# Tuning an antibody against T33_dn2B

T33_dn2B is a largely helical protein. The site studied here spans several helices, with leucines, isoleucines and tryptophans among many charged residues.

Target sequence: MEEAELAYLLGELAYKLGEYRIAIRAYRIALKRDPNNAEAWYNLGNAYYKQGDYREAIRYYLRALKLDPENAEAWYNLGNALYKQGKYDLAIIAYQAALEEDPNNAEAKQNLGNAKQKQGLEHHHHHH

Starting antibody Fv: VH: QVQLVQSGAEVKKPGSSVKVSCKASGGTSKYDFVHWVRQAPGQGLEWMGIIWPRYGTAYYNQRFKGRVTITADESTSTAYMELSSLRSEDTAVYYCARGKSWFGPGSPDAVWGQGTLVTVSS VL: DIVMTQTPLSLSVTPGQPASISCRSSQSLSDDDVFTYLHWYLQKPGQSPQLLIYEVSKRASGVPDRFSGSGSGTDFTLKISRVEAEDVGVYYCMQFDPTLATFGQGTKLEIK

Structure prediction before any mutation:
Amino acid sequence: MEEAELAYLLGELAYKLGEYRIAIRAYRIALKRDPNNAEAWYNLGNAYYKQGDYREAIRYYLRALKLDPENAEAWYNLGNALYKQGKYDLAIIAYQAALEEDPNNAEAKQNLGNAKQKQGLEHHHHHH
Amino acid sequence: QVQLVQSGAEVKKPGSSVKVSCKASGGTSKYDFVHWVRQAPGQGLEWMGIIWPRYGTAYYNQRFKGRVTITADESTSTAYMELSSLRSEDTAVYYCARGKSWFGPGSPDAVWGQGTLVTVSS
Amino acid sequence: DIVMTQTPLSLSVTPGQPASISCRSSQSLSDDDVFTYLHWYLQKPGQSPQLLIYEVSKRASGVPDRFSGSGSGTDFTLKISRVEAEDVGVYYCMQFDPTLATFGQGTKLEIK
């Protein structure tokens, strides 16, 4: 049905305009009618990320990646959301996956290094 | 279809270590993740951690405070869980679960191993 | 960590009668109804756990339609419309908060 495509396009427009709450609603409408749209799951995650809701962003990035595990940007943004949550061990996994799919992502390389440094400091202070 | 075969039962003394293996046969993919879950006698299930065999990167439940090490050998499609400084309360059946998702062992595509009984006794 | 609390812990049911198992989380698992990573398992005697229901209400492959799941927020329910002898075992709910899986204590179902 064309309603799912229209809702998706409205989500993209709202996102571009910085209207993230509207984007979230539009993407959810699209996904209710077409739950196999990996790009819509990914963009829903991005909208939650922009709202600072990293827990929800992670959930929707992982849904997108289940459908399309080769989406390097989704892995990278998942890594960023996990990093924001202080889940450095998991962020490392996500950044490694981003680099598996796009080895030339300099930001992912840098952020992987940052997460490894944080992981080392956290394990030393927290678990020892 | 992927099948998981775990190593056999073990009896261990307190303070020692155990290493349980989980070998996959059949089609695996680079985005397979392996989870480890244990179950003490008469108790419920407890998630221990996850590994991505492709990179060997693992993440652990903090309750095990550095006593657990999860590794993988991609060339043999085998994951390992090693638990050190064993105590009597570590007596449990240890399960592995493998699938294309790190959503924990609840993924509809996840396959479970048969379990490995580890008994820790003096 | 999110704590999952099941009730009852033990259930004895006459064959053909319904059964209901409750699972409550210490924190909301979702702010909405789109998707919640809340799953139900059955562990039959001597077997590995097997997935029954995933994402609150979706039946896993091969699971009879007498099993249904529902709920949102912190309160979730597994229902069996007509209990049969093969349903004996321990039922677990499990949540995944993308960084940690936690299980309920289990509900042992027996035939009366």
């Amino acid at each position: 049905m064309e309603e799912a495509e229209l809702a998706y396009l409205l989500g993209e427009l709202a996102y571009k305009l910085g209207e993230y709450r509207i984007a979230i609603r539009a993407y959810r409408i699209a996904l209710k009618r077409d739950p196999n749209n990996a790009e819509a799951w990914y963009n829903l995650g991005n909208a939650y990320y922009k709202q600072g809701d990293y827990r929800e962003a992670i959930r929707y990035y992982l849904r997108a990646l289940k459908l399309d595990p080769e989406n390097a940007e989704a892995w990278y943004n998942l890594g960023n959301a996990l990093y924001k949550q202080g889940k450095y061990d998991l962020a490392i996994i996500a950044y490694q996956a981003a680099l598996e799919e796009d080895p030339n992502n300099a930001e992912a390389k840098q952020n992987l290094g940052n997460a490894k440094q944080k992981q080392g400091l956290e394990h030393h202070h927290h678990h020892h | 279809q992927v099948q998981l075969v775990q190593s056999g039962a073990e009896v261990k003394k307190p303070g020692s270590s155990v290493k349980v293996s989980c070998k996959a046969s059949g089609g695996t993919s680079k985005y397979d993740f392996v989870h480890w879950v244990r179950q003490a006698p008469g108790q419920g299930l407890e998630w221990m951690g996850i590994i991505w065999p492709r990179y060997g990167t693992a993440y652990y439940n903090q309750r095990f405070k550095g006593r657990v090490t999860i590794t993988a050998d991609e060339s043999t499609s085998t994951a390992y869980m090693e638990l050190s400084s064993l105590r009597s309360e570590d007596t449990a059946v240890y399960y592995c679960a493998r699938g294309k998702s790190w959503f924990g062992p609840g993924s509809p595509d996840a396959v479970w191993g048969q379990g490995t009984l580890v008994t820790v006794s003096s | 960590d999110i704590v999952m609390t099941q009730t009852p812990l033990s259930l004895s049911v006459t064959p053909g009668q319904p059964a209901s198992i409750s699972c409550r989380s210490s924190q909301s698992l979702s702010d909405d109804d789109v998707f919640t990573y809340l799953h139900w398992y059955l562990q039959k005697p001597g077997q590995s756990p097997q997935l029954l229901i995933y994402e609150v209400s979706k039946r896993a492959s091969g699971v009879p339609d007498r099993f249904s799941g529902s709920g949102s927020g912190t309160d979730f329910t597994l229902k069996i419309s007509r209990v049969e002898a093969e349903d004996v075992g321990v039922y677990y709910c499990m949540q995944f908060d993308p960084t940690l899986a936690t299980f309920g204590q289990g509900t042992k179902l027996e035939i009366k």

H: and L: mark the antibody's heavy and light chains, target residues have no prefix, and numbering runs sequentially along each chain. Every structure and outcome is a prediction from a modeled interface, not a measurement.

## 1. H:Tyr55 and H:Trp102

The mutations are H:tyrosine 55 and H:tryptophan 102, both to phenylalanine. The tyrosine hydrogen-bonds to Glu100, and the tryptophan sits among Leu62, Trp75, Leu78, Leu82 and Ile93.

The pair is predicted to be tolerated but is not kept. The hydrogen bond and Leu82 contact disappear, though both rings retain packing that probably suffices.

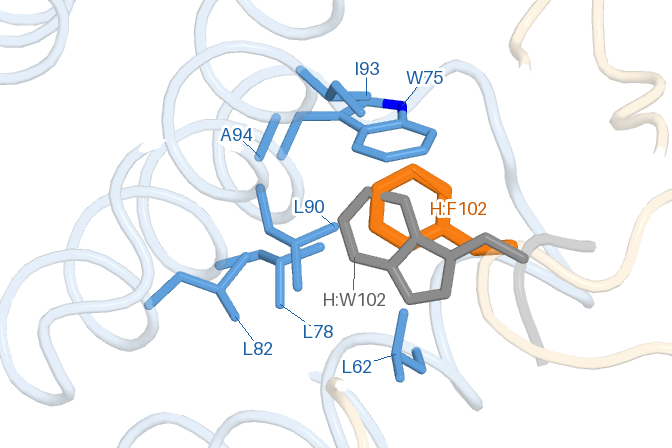
H:tryptophan 102 (gray) to phenylalanine (orange), with target residues including Leu62, Trp75 and Leu78 in blue. These views use one predicted model apiece and draw its polar contacts as dashes; the text follows the consensus of the predictions, so the two can differ.

## 2. L:Val34

This mutant changes L:valine 34, which touches Trp41, to aspartate.

The calculation is indifferent, so valine stays. Aspartate exchanges the Trp41 contact for a salt bridge with Lys32, apparently an even trade.

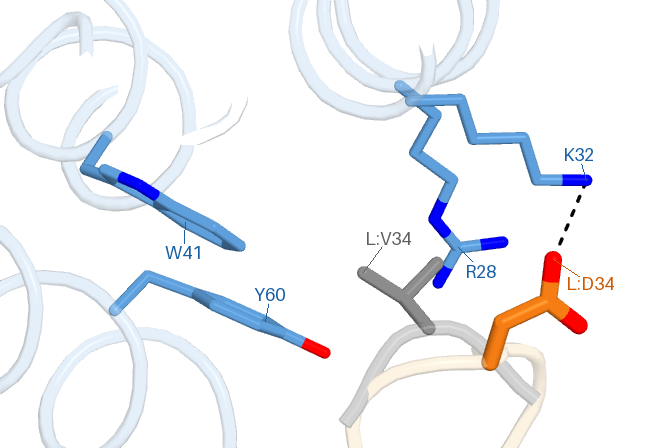
L:valine 34 to aspartate, with Lys32 and Trp41.

## 3. L:Asp31

In the CDR-L1 loop, L:aspartate 31 lies near Glu56 and is mutated to tyrosine.

The calculation favors this, making it the best design so far. Tyrosine rests against Glu56, and removing the repulsion between two negative charges is a likely benefit.

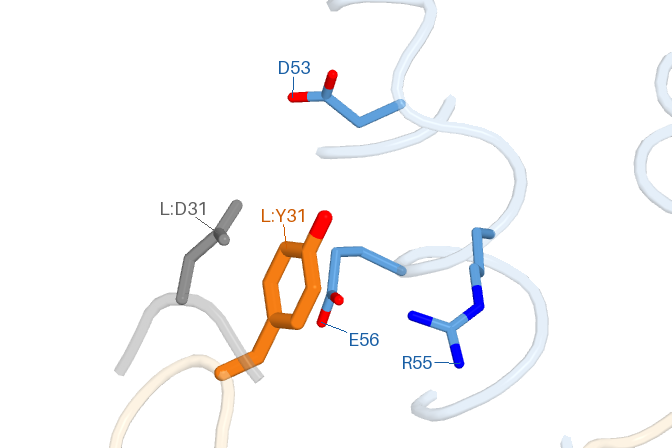
L:aspartate 31 to tyrosine, with Asp53, Arg55 and Glu56.

## 4. H:Tyr31 and H:Tyr55

Here H:tyrosine 31 goes to phenylalanine and H:tyrosine 55 to histidine. The tyrosines hydrogen-bond to Glu101 and Glu100, respectively.

Predicted stability is about the same, and neither is adopted. Phenylalanine loses its bond but still touches Pro69, Trp75 and Glu101, while histidine preserves the Glu100 bond. The H:Tyr31 hydroxyl seems dispensable.

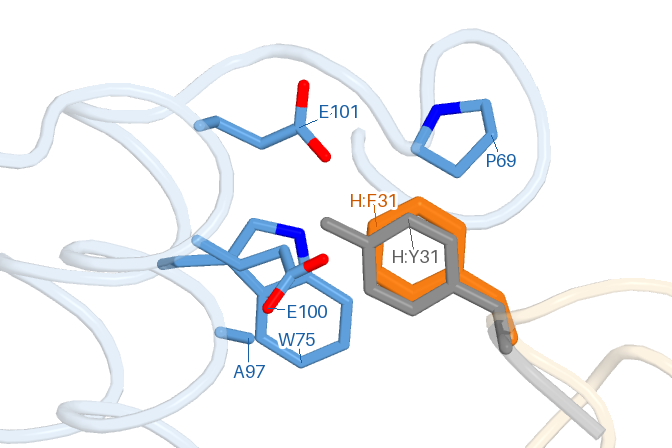
H:tyrosine 31 to phenylalanine, with Pro69, Trp75 and Glu101.

## 5. H:Ser29 and L:Tyr37

This mutant takes H:serine 29 to phenylalanine and L:tyrosine 37 to tryptophan. The serine has no lasting contact, and the tyrosine only grazes Arg59, Leu62 and Arg63.

Together they are predicted to stabilize the complex, and both carry forward. Phenylalanine reaches Pro69, and tryptophan lies against Arg59 and Arg63. Either larger side chain may help by covering more surface.

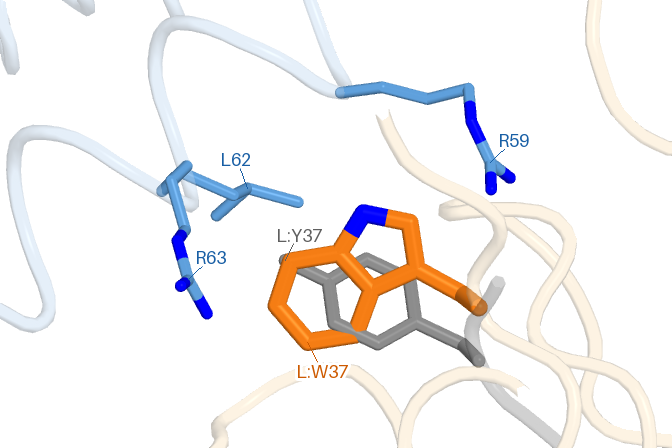
L:tyrosine 37 to tryptophan, with Arg59, Leu62 and Arg63.

## 6. H:Pro105 and H:Pro108

In CDR-H3, H:proline 105 changes to leucine and H:proline 108 to aspartate. The first makes no consistent contact, and the second brushes Lys66.

The pair is predicted to be advantageous and is kept. Neither new residue steadily touches the target, so their contacts do not explain the gain.

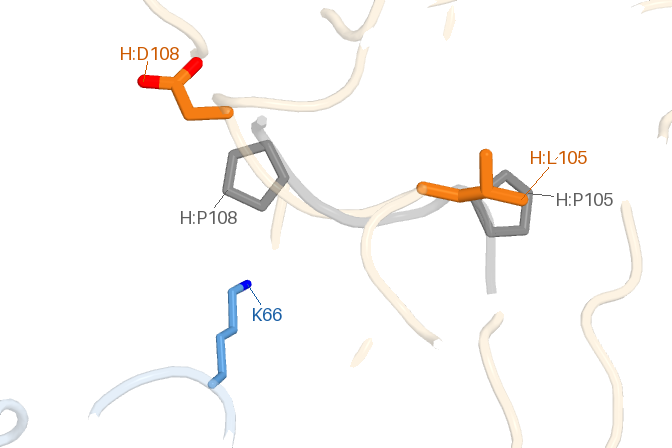
H:proline 108 to aspartate and H:proline 105 to leucine, with Lys66.

## 7. H:Phe103

The mutation is H:phenylalanine 103 to glutamate, replacing a ring that leans on Leu62 and Lys66.

It comes out neutral in the calculation and is set aside. A new salt bridge with Lys66 plausibly offsets the lost Leu62 packing.

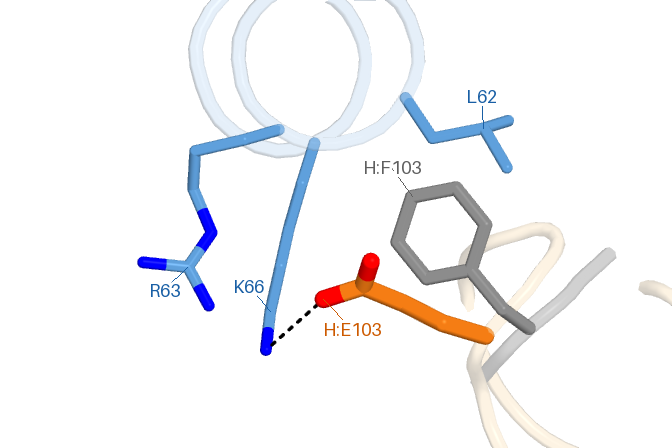
H:phenylalanine 103 to glutamate, with Leu62, Arg63 and Lys66.

## 8. H:Trp52 and L:Tyr31

Here H:tryptophan 52 goes to tyrosine and L:tyrosine 31 back to aspartate. The tryptophan, in CDR-H2, covers Gln96 and Ala97, while L:Tyr31 contacts Arg55, Glu56 and Arg59.

The calculation strongly disfavors the mutant. H:Tyr52 touches Ile93 and Ala97, but L:Asp31 has no stable partner. The smaller ring, the lost light-chain contacts or both could be responsible.

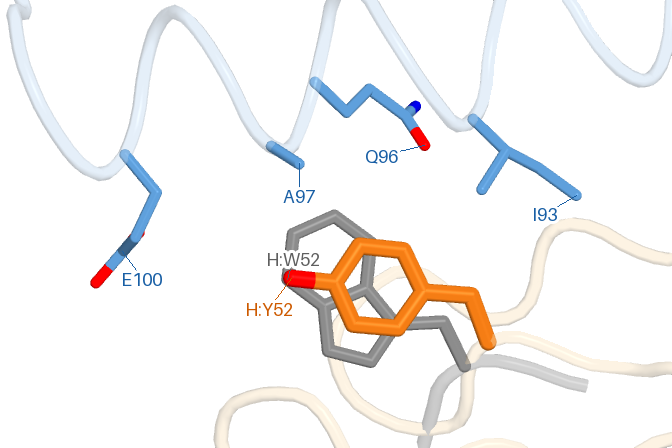
H:tryptophan 52 to tyrosine, with Ile93, Gln96 and Ala97.

## 9. H:Phe103, H:Gly104 and L:Val34

This mutant combines H:phenylalanine 103 to glutamine, H:glycine 104 to alanine and L:valine 34 to isoleucine. The phenylalanine touches Leu62 and Lys66, the valine Trp41, and the glycine nothing consistently.

Favored by the calculation, it becomes the best design so far. Isoleucine reaches Arg28 and Leu31 as well as Trp41, whereas glutamine only skims Leu62 and alanine adds no contact. The extra packing may help, but no mutant isolates it.

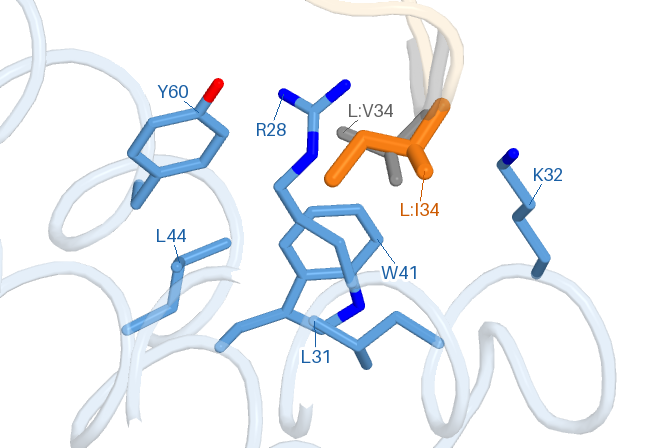
L:valine 34 to isoleucine, with Arg28, Leu31 and Trp41.

## 10. H:Trp102

Now H:tryptophan 102, nestled among Leu62, Trp75, Leu78, Leu82, Leu90 and Ile93, changes to isoleucine.

The swap is predicted to be tolerated, though tryptophan stays. Isoleucine retains Leu62, Trp75 and Leu90. Together with mutant 1, this suggests that the patch accepts hydrophobic side chains of different sizes.

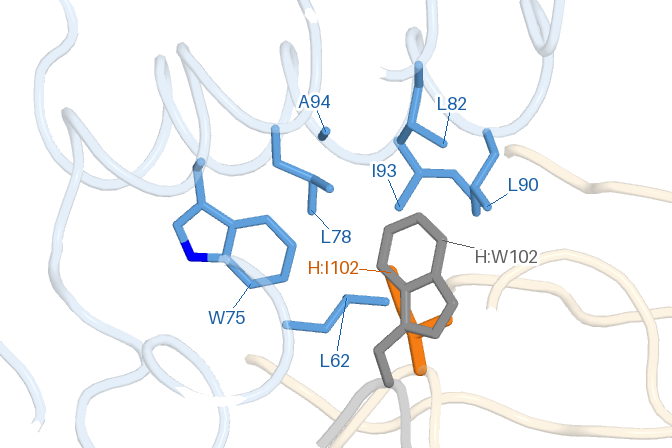
H:tryptophan 102 to isoleucine, with Leu62, Trp75 and Leu90.

## 11. H:Trp52 and H:Trp102

The mutations are H:tryptophan 52 to leucine and H:tryptophan 102 to arginine. The first tryptophan covers Ile93, Gln96 and Ala97, and the second occupies the hydrophobic patch.

This is predicted to be severely damaging. The antibody cannot be placed reliably, so its contacts are unknown. Burying a charge among leucines is probably costly, although losing H:Trp52 could also account for the result.

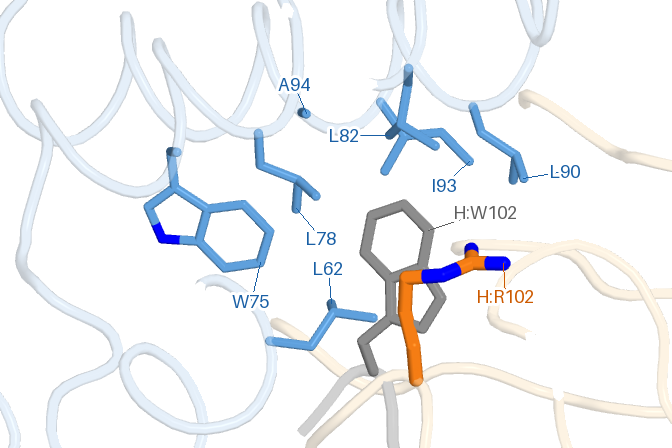
H:tryptophan 102 to arginine, with Trp75, Leu78 and Leu82.

## 12. H:Phe33, H:Trp52 and H:Gly106

This mutant takes H:phenylalanine 33 to lysine, H:tryptophan 52 to leucine and H:glycine 106 to tryptophan. Both original aromatics touch Ile93, and the glycine backbone hydrogen-bonds to Lys66.

The combination is heavily disfavored by the calculation, which yields no trustworthy arrangement of the complex. Stripping aromatic cover from Ile93 or crowding CDR-H3 might be the cause.

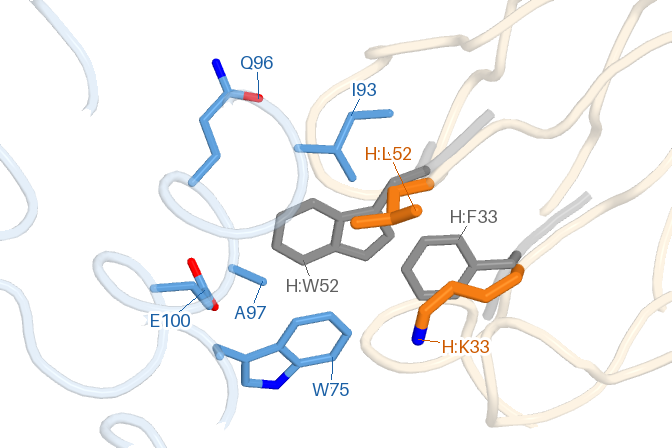
H:tryptophan 52 to leucine and H:phenylalanine 33 to lysine, with Ile93, Gln96 and Ala97.

## 13. H:Trp52, H:Arg54 and L:Tyr31

Here H:tryptophan 52 goes to aspartate, H:arginine 54 to lysine and L:tyrosine 31 to aspartate. The tryptophan spans Ile93, Gln96 and Ala97, the arginine pairs with Glu100, and the tyrosine meets Glu56.

The set is predicted to destabilize the complex greatly. Lysine keeps the salt bridge, but H:Asp52 retains only Ile93 and L:Asp31 hardly reaches the target. The aspartates are the likelier culprits, each replacing a ring with negative charge near a target glutamate.

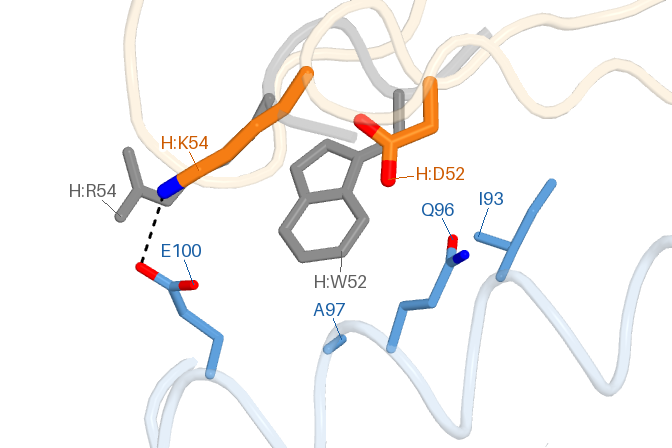
H:tryptophan 52 to aspartate and H:arginine 54 to lysine, with Ile93, Gln96 and Glu100.

## 14. L:Ile34 and L:Asp97

The mutations are L:isoleucine 34 to tyrosine and L:aspartate 97 to tryptophan. The isoleucine contacts Arg28, Leu31 and Trp41, while the aspartate, in CDR-L3, grazes Arg55.

The calculation disfavors the pair. Tyrosine trades Arg28 and Leu31 for Lys32. Tryptophan meets Arg55 and Arg59, but neighboring L:Pro98 and L:Thr99 lose Ile58 and Lys87, respectively. The added bulk may unsettle either loop.

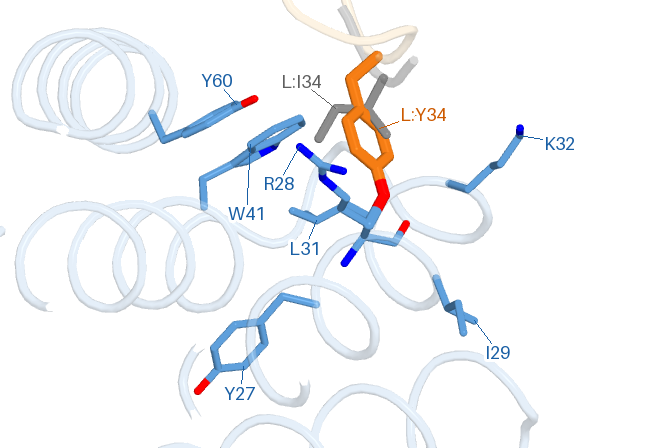
L:isoleucine 34 to tyrosine, with Arg28, Leu31, Lys32 and Trp41.

## What this target wants

Mutant 9 is the best design overall and is predicted to bind far better than the start. It carries H:Phe29, H:Gln103, H:Ala104, H:Leu105, H:Asp108, L:Tyr31, L:Ile34 and L:Trp37.

Final sequence: VH: QVQLVQSGAEVKKPGSSVKVSCKASGGTFKYDFVHWVRQAPGQGLEWMGIIWPRYGTAYYNQRFKGRVTITADESTSTAYMELSSLRSEDTAVYYCARGKSWQALGSDDAVWGQGTLVTVSS VL: DIVMTQTPLSLSVTPGQPASISCRSSQSLSYDDIFTWLHWYLQKPGQSPQLLIYEVSKRASGVPDRFSGSGSGTDFTLKISRVEAEDVGVYYCMQFDPTLATFGQGTKLEIK

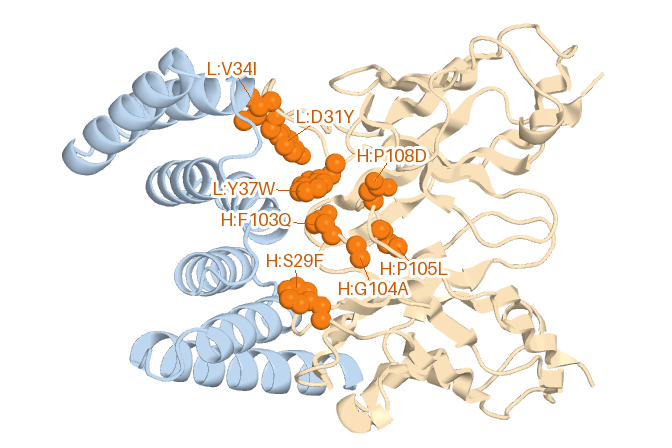
The final complex, with the target pale blue, the antibody pale orange and mutated side chains as orange spheres.

The predictions favor a hydrophobic residue at H:102, facing Leu62 and Trp75, where tryptophan, phenylalanine and isoleucine all serve. They also favor keeping H:Trp52 over Ile93, Gln96 and Ala97. Every mutant replacing it fares much worse, although none changes it alone.

Around this center, the favored design meets Glu100 and Glu101 with positive H:Arg54 and H:Lys30. The clearest single gain is tyrosine at L:31, beside Glu56. Aromatics at H:29 and L:37 and isoleucine at L:34 are favored within their combinations, and H:103 accepts polar side chains.

The predictions argue against negative charge at L:31 and, less certainly because the mutations come in groups, against charge at H:33 or H:102 and large rings at both L:34 and L:97.